# Fitting a helical minibinder to a bacterial β-sheet

The starting design is a 71-residue minibinder that lays two helices across a patch of strands and loops. Its target is an SMP-30/gluconolactonase/LRE family protein from Chloroflexota, possibly a single domain of it.

Target: MEVAPLHTRVEKQIQTAAGEIVLESHGGFPKDESNLYLLGADGKVIWKAEKPDPRTLYSRIKLNDDYTLSTYTINGHLCELDLKTGKIISSSSLS

Starting binder: NKILKRREKRIKKKQKLIKLVKKLRKKIKKIKNEKIKEIKEQIIEDFIQYFFDGDVEQVIKALIALIKMLQ

Backbone model:
């Protein structure tokens, strides 16, 4: 699926049964928004990922086989997200 | 339930990773040479990248070995 980015460029995209997970490059992305989101088949945003801190952005993602998404933020938070909702199941600061 | 057990097992490995990274960063903060400190912080970021590339067991082993070297 070809994705038109919201603000920067598509860093990574992962096709899932729930839709397409998109991570946009954090450089230049507005910090009051989320650079990680799920698109439906119609190209509309299903959810924007909850952030562990309102002033950080995601830098890495990994889809797990248990309907979760492992993520990492610029400011060093390791998060597990629920794939259906984009909400944080767990968050730990590594810094 | 098999999915819940997979999630629990993966979360336990994540917690071990977090513990090891925090322990290693405490040791790095004591380093006086700023160039060496920066290099070792970059090594931690590289290990976090390997965690996302799917090599969790080898990352944990490497972190344990690095902590031992800094003792």
């Amino acid at each position: 699926m070809e994705v038109a980015p919201l603000h920067t460029r598509v860093e990574k995209q992962i096709q899932t049964a729930a839709g397409e997970i998109v991570l946009e490059s954090h450089g230049g992305f507005p910090k009051d928004e989320s650079n990680l989101y799920l698109l439906g088949a119609d190209g509309k945003v299903i959810w924007k990922a909850e952030k562990p801190d309102p002033r950080t952005l995601y830098s890495r993602i990994k889809l797990n086989d248990d309907y979760t998404l492992s993520t990492y933020t610029i400011n060093g938070h390791l998060c597990e997200l629920d794939l259906k909702t984009g909400k944080i199941i767990s968050s730990s600061s590594l810094s | 339930n098999k999915i819940l057990k997979r999630r629990e097992k993966r979360i336990k490995k994540k917690q071990k990773l977090i513990k090891l990274v925090k322990k290693l960063r405490k040791k790095i903060k004591k380093i006086k040479n700023e160039k060496i400190k920066e290099i070792k912080e970059q090594i931690i970021e590289d290990f976090i990248q390997y965690f996302f590339d799917g090599d969790v067991e080898q990352v944990i082993k490497a972190l344990i070995a690095l902590i031992k070297m800094l003792q």

Every structure and verdict here comes from computation, with no affinity measured.

On helix 1, the binder's Arg10 forms salt bridges with target Asp66 and Glu80, while Ile18 rests against target Leu78, Ser92 and Leu94. On helix 2, the binder's Ile48, Phe51 and Phe52 cover the surface around target Tyr72 and Leu78.

Each mutant is made from the incumbent, the best design so far, and compared with it. Replacements are always in the binder; residues numbered 60 or above are the target's unless stated otherwise.

## Helix 1 and the acidic patch

If the Arg6→Ile + Arg10→Lys mutant were made, would it lose grip on the target? Yes, its predicted grip loosens. Arg6 only grazes Asp65 and Asp66, and isoleucine finds no steady partner. Lys10 pairs with Asp65, giving up arginine's salt bridges to Asp66 and Glu80 and hydrogen bonds to Thr68 and Ser70. A single amino group probably cannot span the network that arginine's broad guanidinium serves.

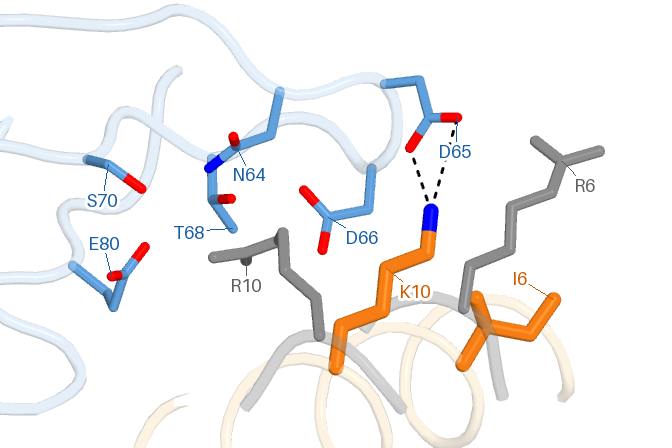
Arg10→Lys and Arg6→Ile near target Asp65, Asp66 and Glu80, with old side chains gray, new ones orange and target residues blue. Only one of the repeated predictions is pictured each time, with dashes for its possible hydrogen bonds; the description keeps to bonds found in a majority of the models.

Does Arg7→Ile + Ile48→Asn + Phe51→Asp improve recognition of the target? No, predicted recognition worsens sharply, and no reliable binding arrangement emerges. Arg7 ordinarily hydrogen-bonds to the Asp66 backbone, Ile48 covers Tyr72 and Leu94, and Phe51 lies against Leu78. Putting polar groups on those hydrophobic surfaces is a plausible cause.

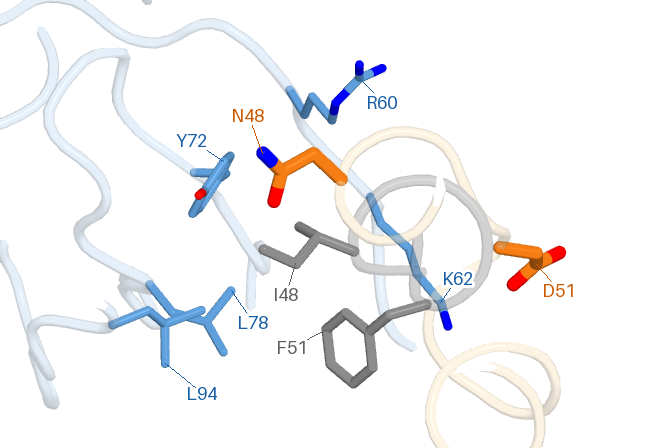
Ile48→Asn and Phe51→Asp, laid onto the incumbent's pose near target Tyr72, Leu78 and Leu94.

With Arg10→Leu + Lys22→Leu + Arg25→Tyr, would you expect a stronger or weaker binder? Much weaker, with no dependable placement in the model. Leucine cannot reproduce Arg10's polar network, and the side chains that hydrogen-bond to the Ser93 and Leu94 backbone go too. Any of these losses could contribute.

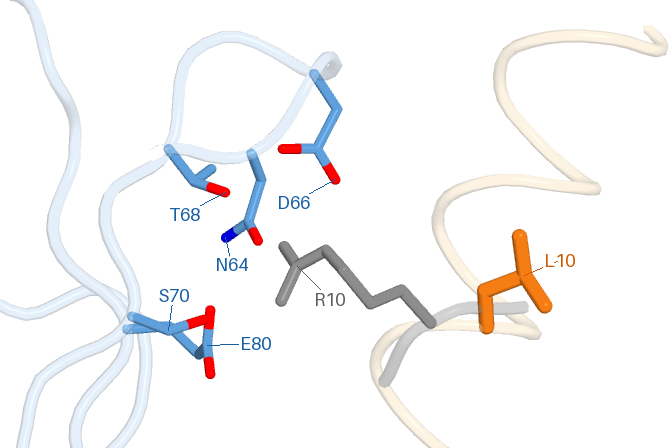
Arg10→Leu, laid onto the incumbent's pose near target Asp66, Thr68, Ser70 and Glu80.

Would Arg7→Ala + Lys9→Arg + Lys14→Val loosen the grip? No, the computed grip tightens, and this mutant becomes the incumbent. Ala7 still touches Asp66 but loses the backbone hydrogen bond, Val14 surrenders lysine's salt bridge to Glu80, and position 9 stays out of contact. Meanwhile, the binder's Ile11 settles against Glu80 and Ile89, and Gln15 hydrogen-bonds to Ser90. Shorter side chains may let the helix seat better, though no single replacement can be credited.

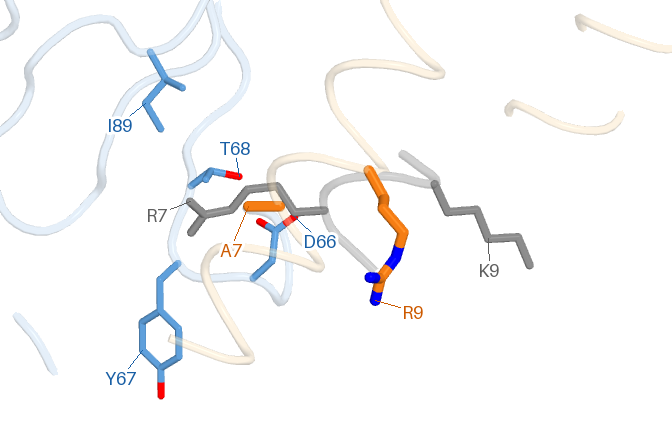
Arg7→Ala and Lys9→Arg, shown with target Asp66, Tyr67, Thr68 and Ile89.

## Helix 2 and the surface around Leu94

Does Arg6→Glu + Phe47→Arg improve recognition? No, modelled recognition worsens. Glu6, like the arginine before it, only brushes the target, but now brings negative charge toward Asp66. Arg47 loses phenylalanine's packing on Leu94, and the binder's Ile44 also leaves that residue. Repulsion and lost hydrophobic cover could both matter.

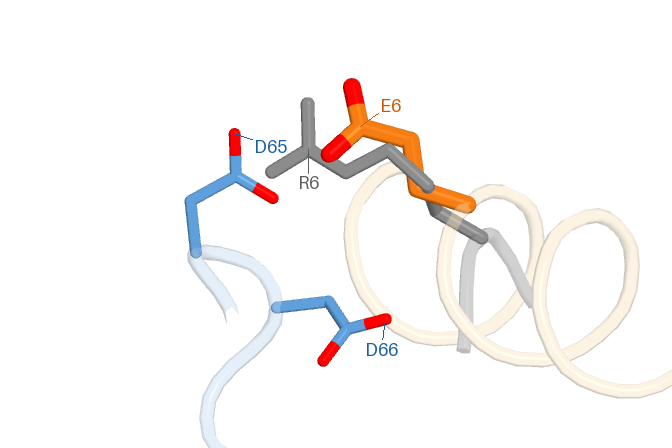
Arg6→Glu beside target Asp65 and Asp66.

Is Arg25→Asn + Ile44→Glu + Ile48→Arg a stronger or weaker binder? Far weaker by prediction, with no credible bound pose. Arg25 only skims Leu94 and Ser95 in this incumbent, but both isoleucines pack against Leu94, and Ile48 also meets Arg60 and Tyr72. Charges probably suit this greasy patch poorly, especially an arginine next to Arg60.

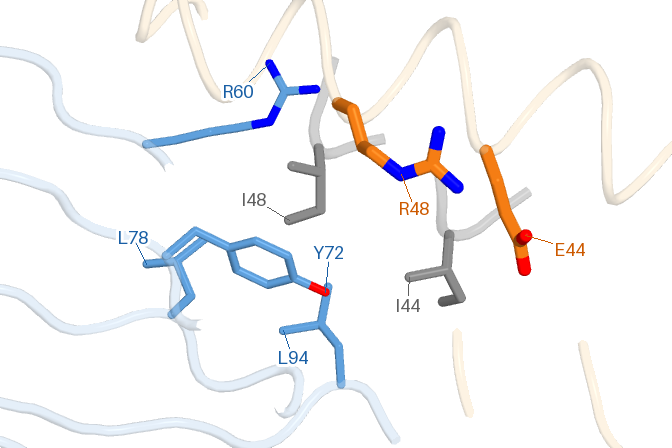
Ile48→Arg and Ile44→Glu, laid onto the incumbent's pose near target Arg60, Tyr72 and Leu94.

Would the Arg10→Lys + Ile44→Arg mutant lose grip? Yes, its predicted grip loosens drastically, and its position becomes uncertain. It removes the arginine bridging Asp66 and Glu80 while charging a side chain that packs on Leu94. Both changes resemble earlier setbacks, but their effects cannot be separated.

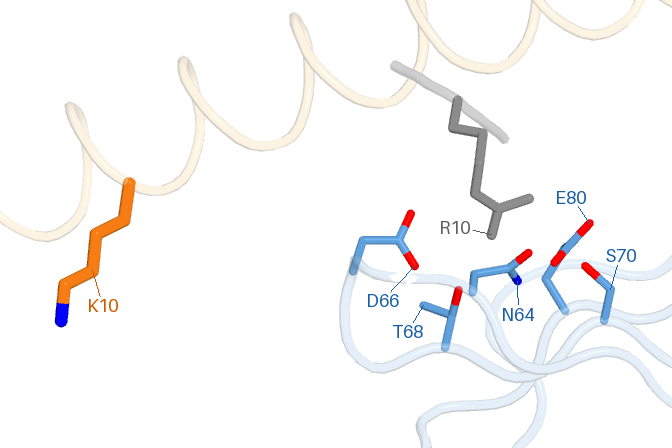
Arg10→Lys, laid onto the incumbent's pose near target Asp66, Thr68 and Glu80.

## The sheet face and its rim

Does Arg6→Ser + Ile18→Leu + Phe52→Met improve recognition? No, computed recognition is far worse, and the model cannot place the binder reliably. Arg6 is peripheral here, while Ile18 meets Leu78, Ser92 and Leu94. Phe52 spreads across the strands at Arg60 to Lys62 and Ser70 to Tyr72. Flexible methionine may be a poor substitute for that flat ring, although leucine's different branching could also interfere.

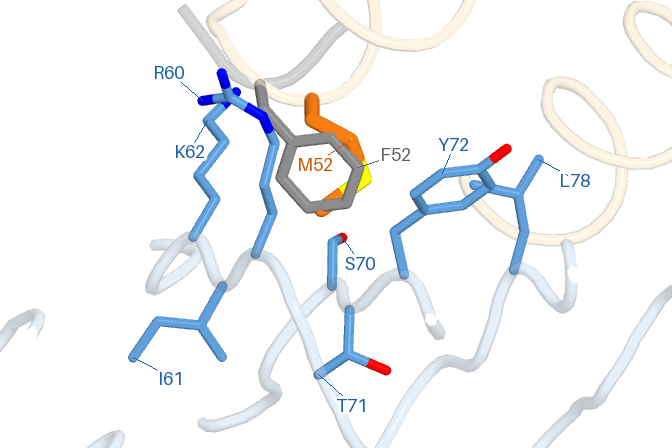
Phe52→Met among target Arg60, Ile61, Lys62, Ser70, Thr71 and Tyr72.

Would you expect Arg25→Glu + Phe51→Tyr to bind more strongly or more weakly? Much more weakly. Glu25 loses arginine's light contact with Leu94 and Ser95. Tyr51 keeps the backbone hydrogen bond to Lys62 and the packing on Ser70 and Leu78, and adds hydrogen bonds to Ser70 and Glu80. The contacts alone do not explain so large a decline; burying a hydroxyl or reversing the charge at 25 may be costly.

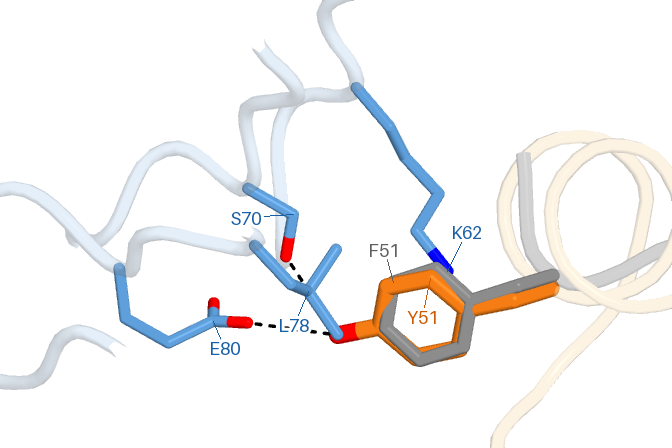
Phe51→Tyr beside target Lys62, Ser70, Leu78 and Glu80.

If Ile11→Leu + Gln49→Leu were made, would the grip loosen? No, the predicted grip tightens, giving a new incumbent. Leu11 keeps contact with Glu80 but leaves Ile89. Leu49 trades glutamine's hydrogen bond to Arg60 for packing on Arg60 and Tyr72, and the binder's Arg10 regains a hydrogen bond to Ser70. Extending the hydrophobic cover over Tyr72 is a reasonable explanation, though neither replacement is tested alone.

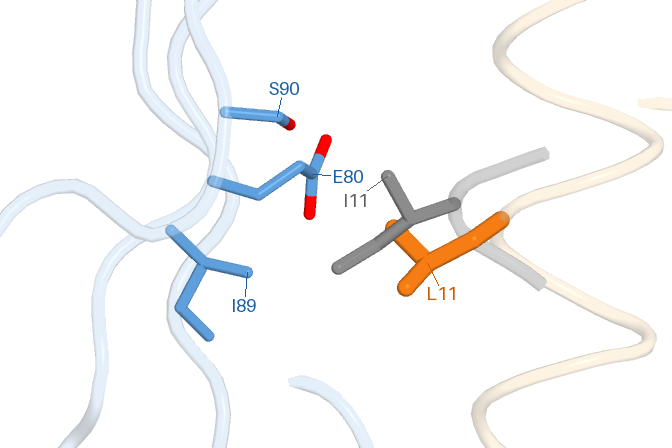
Ile11→Leu near target Glu80, Ile89 and Ser90.

Does Ala7→Val + Leu11→Phe + Phe51→Glu improve recognition? No, predicted recognition falls steeply, leaving no trustworthy pose. The side chains touching Asp66 and Glu80 grow bulkier, and a carboxylate replaces the ring on Lys62, Ser70 and Leu78. As with aspartate earlier, an acid at 51 probably sacrifices packing and sits badly near Glu80.

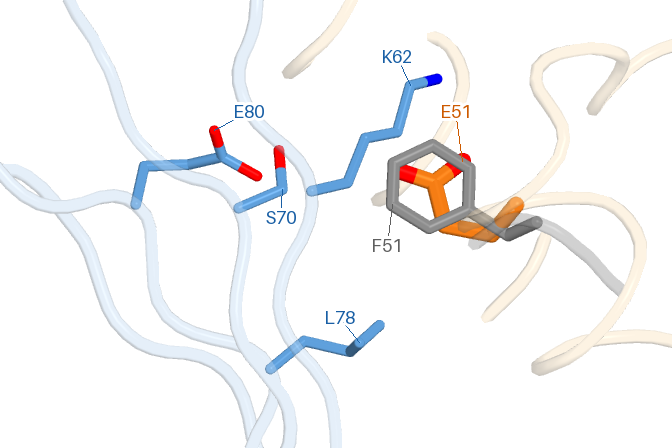
Phe51→Glu, laid onto the incumbent's pose near target Lys62, Ser70, Leu78 and Glu80.

## Along helix 1, from Asp66 to Ser95

Is Ala7→Gln + Tyr50→Leu a stronger or weaker binder? Neither: it is predicted to be comparable, so the incumbent stays. Gln7 goes beyond alanine's contact with Asp66, hydrogen-bonding to its backbone and packing on Thr68. Position 50 has no steady target contact either way. An added hydrogen bond need not bring a net gain.

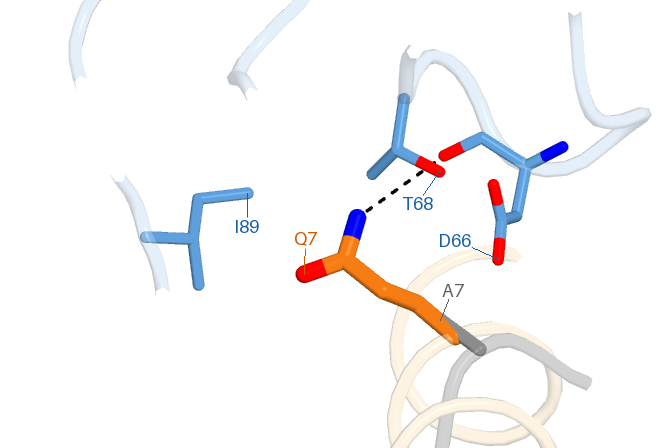
Ala7→Gln beside target Asp66, Thr68 and Ile89.

Would Ala7→Gln + Ile18→Val + Ile39→Lys cost the binder its grip? No, the modelled grip tightens, and this mutant takes over as incumbent. Gln7 makes the same contacts as in the previous mutant. Val18 keeps Ser92 and Leu94 but releases Leu78, while position 39 remains off the interface. Since Gln7 brought no gain alongside Leu50, a better fit at 18 or an indirect effect of Lys39 may be involved.

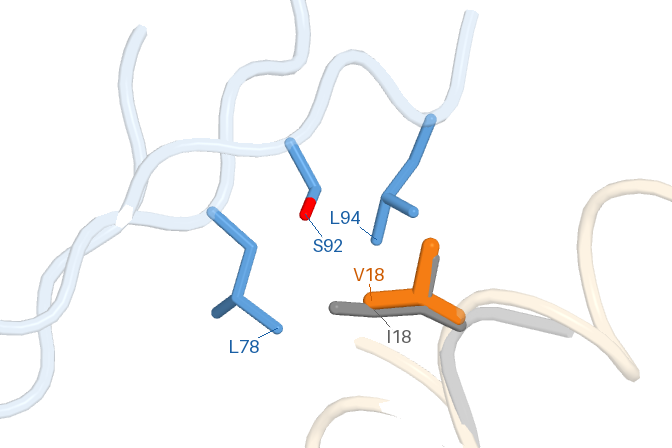
Ile18→Val near target Leu78, Ser92 and Leu94.

Does Leu17→Ile + Ala62→Leu + Leu70→Val, all in the binder, improve recognition? No, predicted recognition worsens. Ile17 loses leucine's faint touch on Leu78, and the two helix 3 positions have no steady target contact before or after. The binder's Glu45 also stops packing on Tyr72. These small shifts explain little; altered packing within the binder is possible.

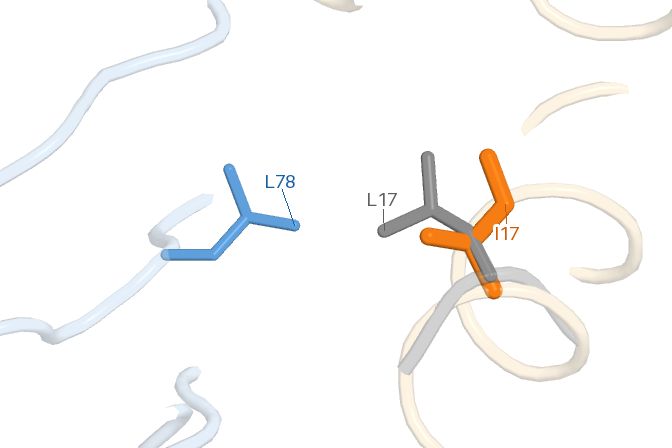
Leu17→Ile near target Leu78.

Would you expect a stronger or weaker binder from Arg6→Lys + Arg25→Tyr? A much weaker one. In this incumbent, Arg6 forms a salt bridge with Asp65 and hydrogen-bonds to its backbone; lysine keeps the salt bridge but loses that bond. Tyr25 loses arginine's hydrogen bond to the Leu94 backbone and its packing on Leu94 and Ser95. The binder's Glu45 also leaves Tyr72, so weakening both ends of helix 1 may unsettle the wider interface.

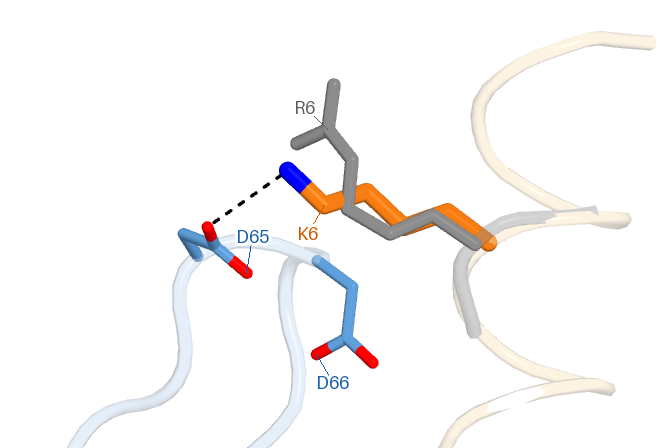
Arg6→Lys beside target Asp65 and Asp66.

If Arg25→Tyr + Lys40→Ala were made, would it lose grip? Yes, its computed grip loosens, and the incumbent stays. Tyr25 now packs on Leu94 and Ser95 but still lacks the backbone hydrogen bond. Position 40 has no steady target contact, making the loss of Arg25 the likelier cause.

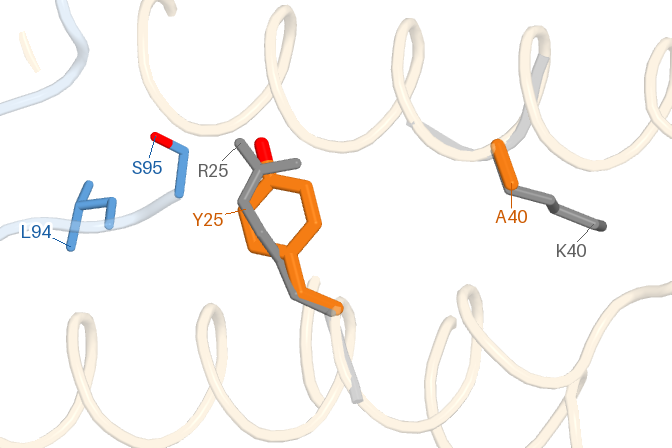
Arg25→Tyr and Lys40→Ala, shown with target Leu94 and Ser95.

## The whole interface

The best design is the incumbent carrying Arg7→Gln + Lys9→Arg + Ile11→Leu + Lys14→Val + Ile18→Val + Ile39→Lys + Gln49→Leu relative to the start. It is predicted to bind far better than the starting design, with a confidently modelled interface.

Final binder: NKILKRQERRLKKVQKLVKLVKKLRKKIKKIKNEKIKEKKEQIIEDFILYFFDGDVEQVIKALIALIKMLQ

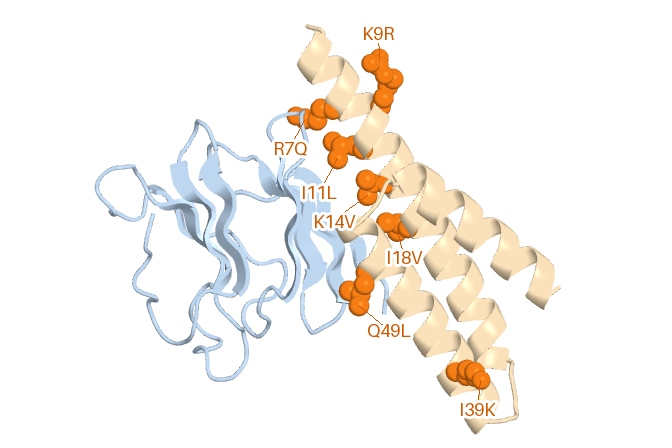
The final complex, with the target pale blue, the binder pale orange and side chains that differ from the start as orange spheres.

Because replacements come in groups, the lessons for individual positions are inferences. On helix 1, the predictions favor Arg10 bridging target Asp66 and Glu80, with Arg6 reaching Asp65 and Arg25 reaching the Leu94 backbone. Between these polar anchors, they favor modest aliphatic side chains: Leu11 and Val14 against Glu80, and Val18 against Ser92 and Leu94. Position 7 accommodates alanine or glutamine.

On helix 2, they favor hydrophobic cover for the sheet: Ile48 and Leu49 at target Tyr72, and phenylalanines at 51 and 52 over the strands around Lys62, Ser70 and Leu78. They argue against replacing the anchoring arginines, even with lysine, against charged or polar side chains at 44, 47, 48 and 51, and against judging a design by its added hydrogen bonds alone.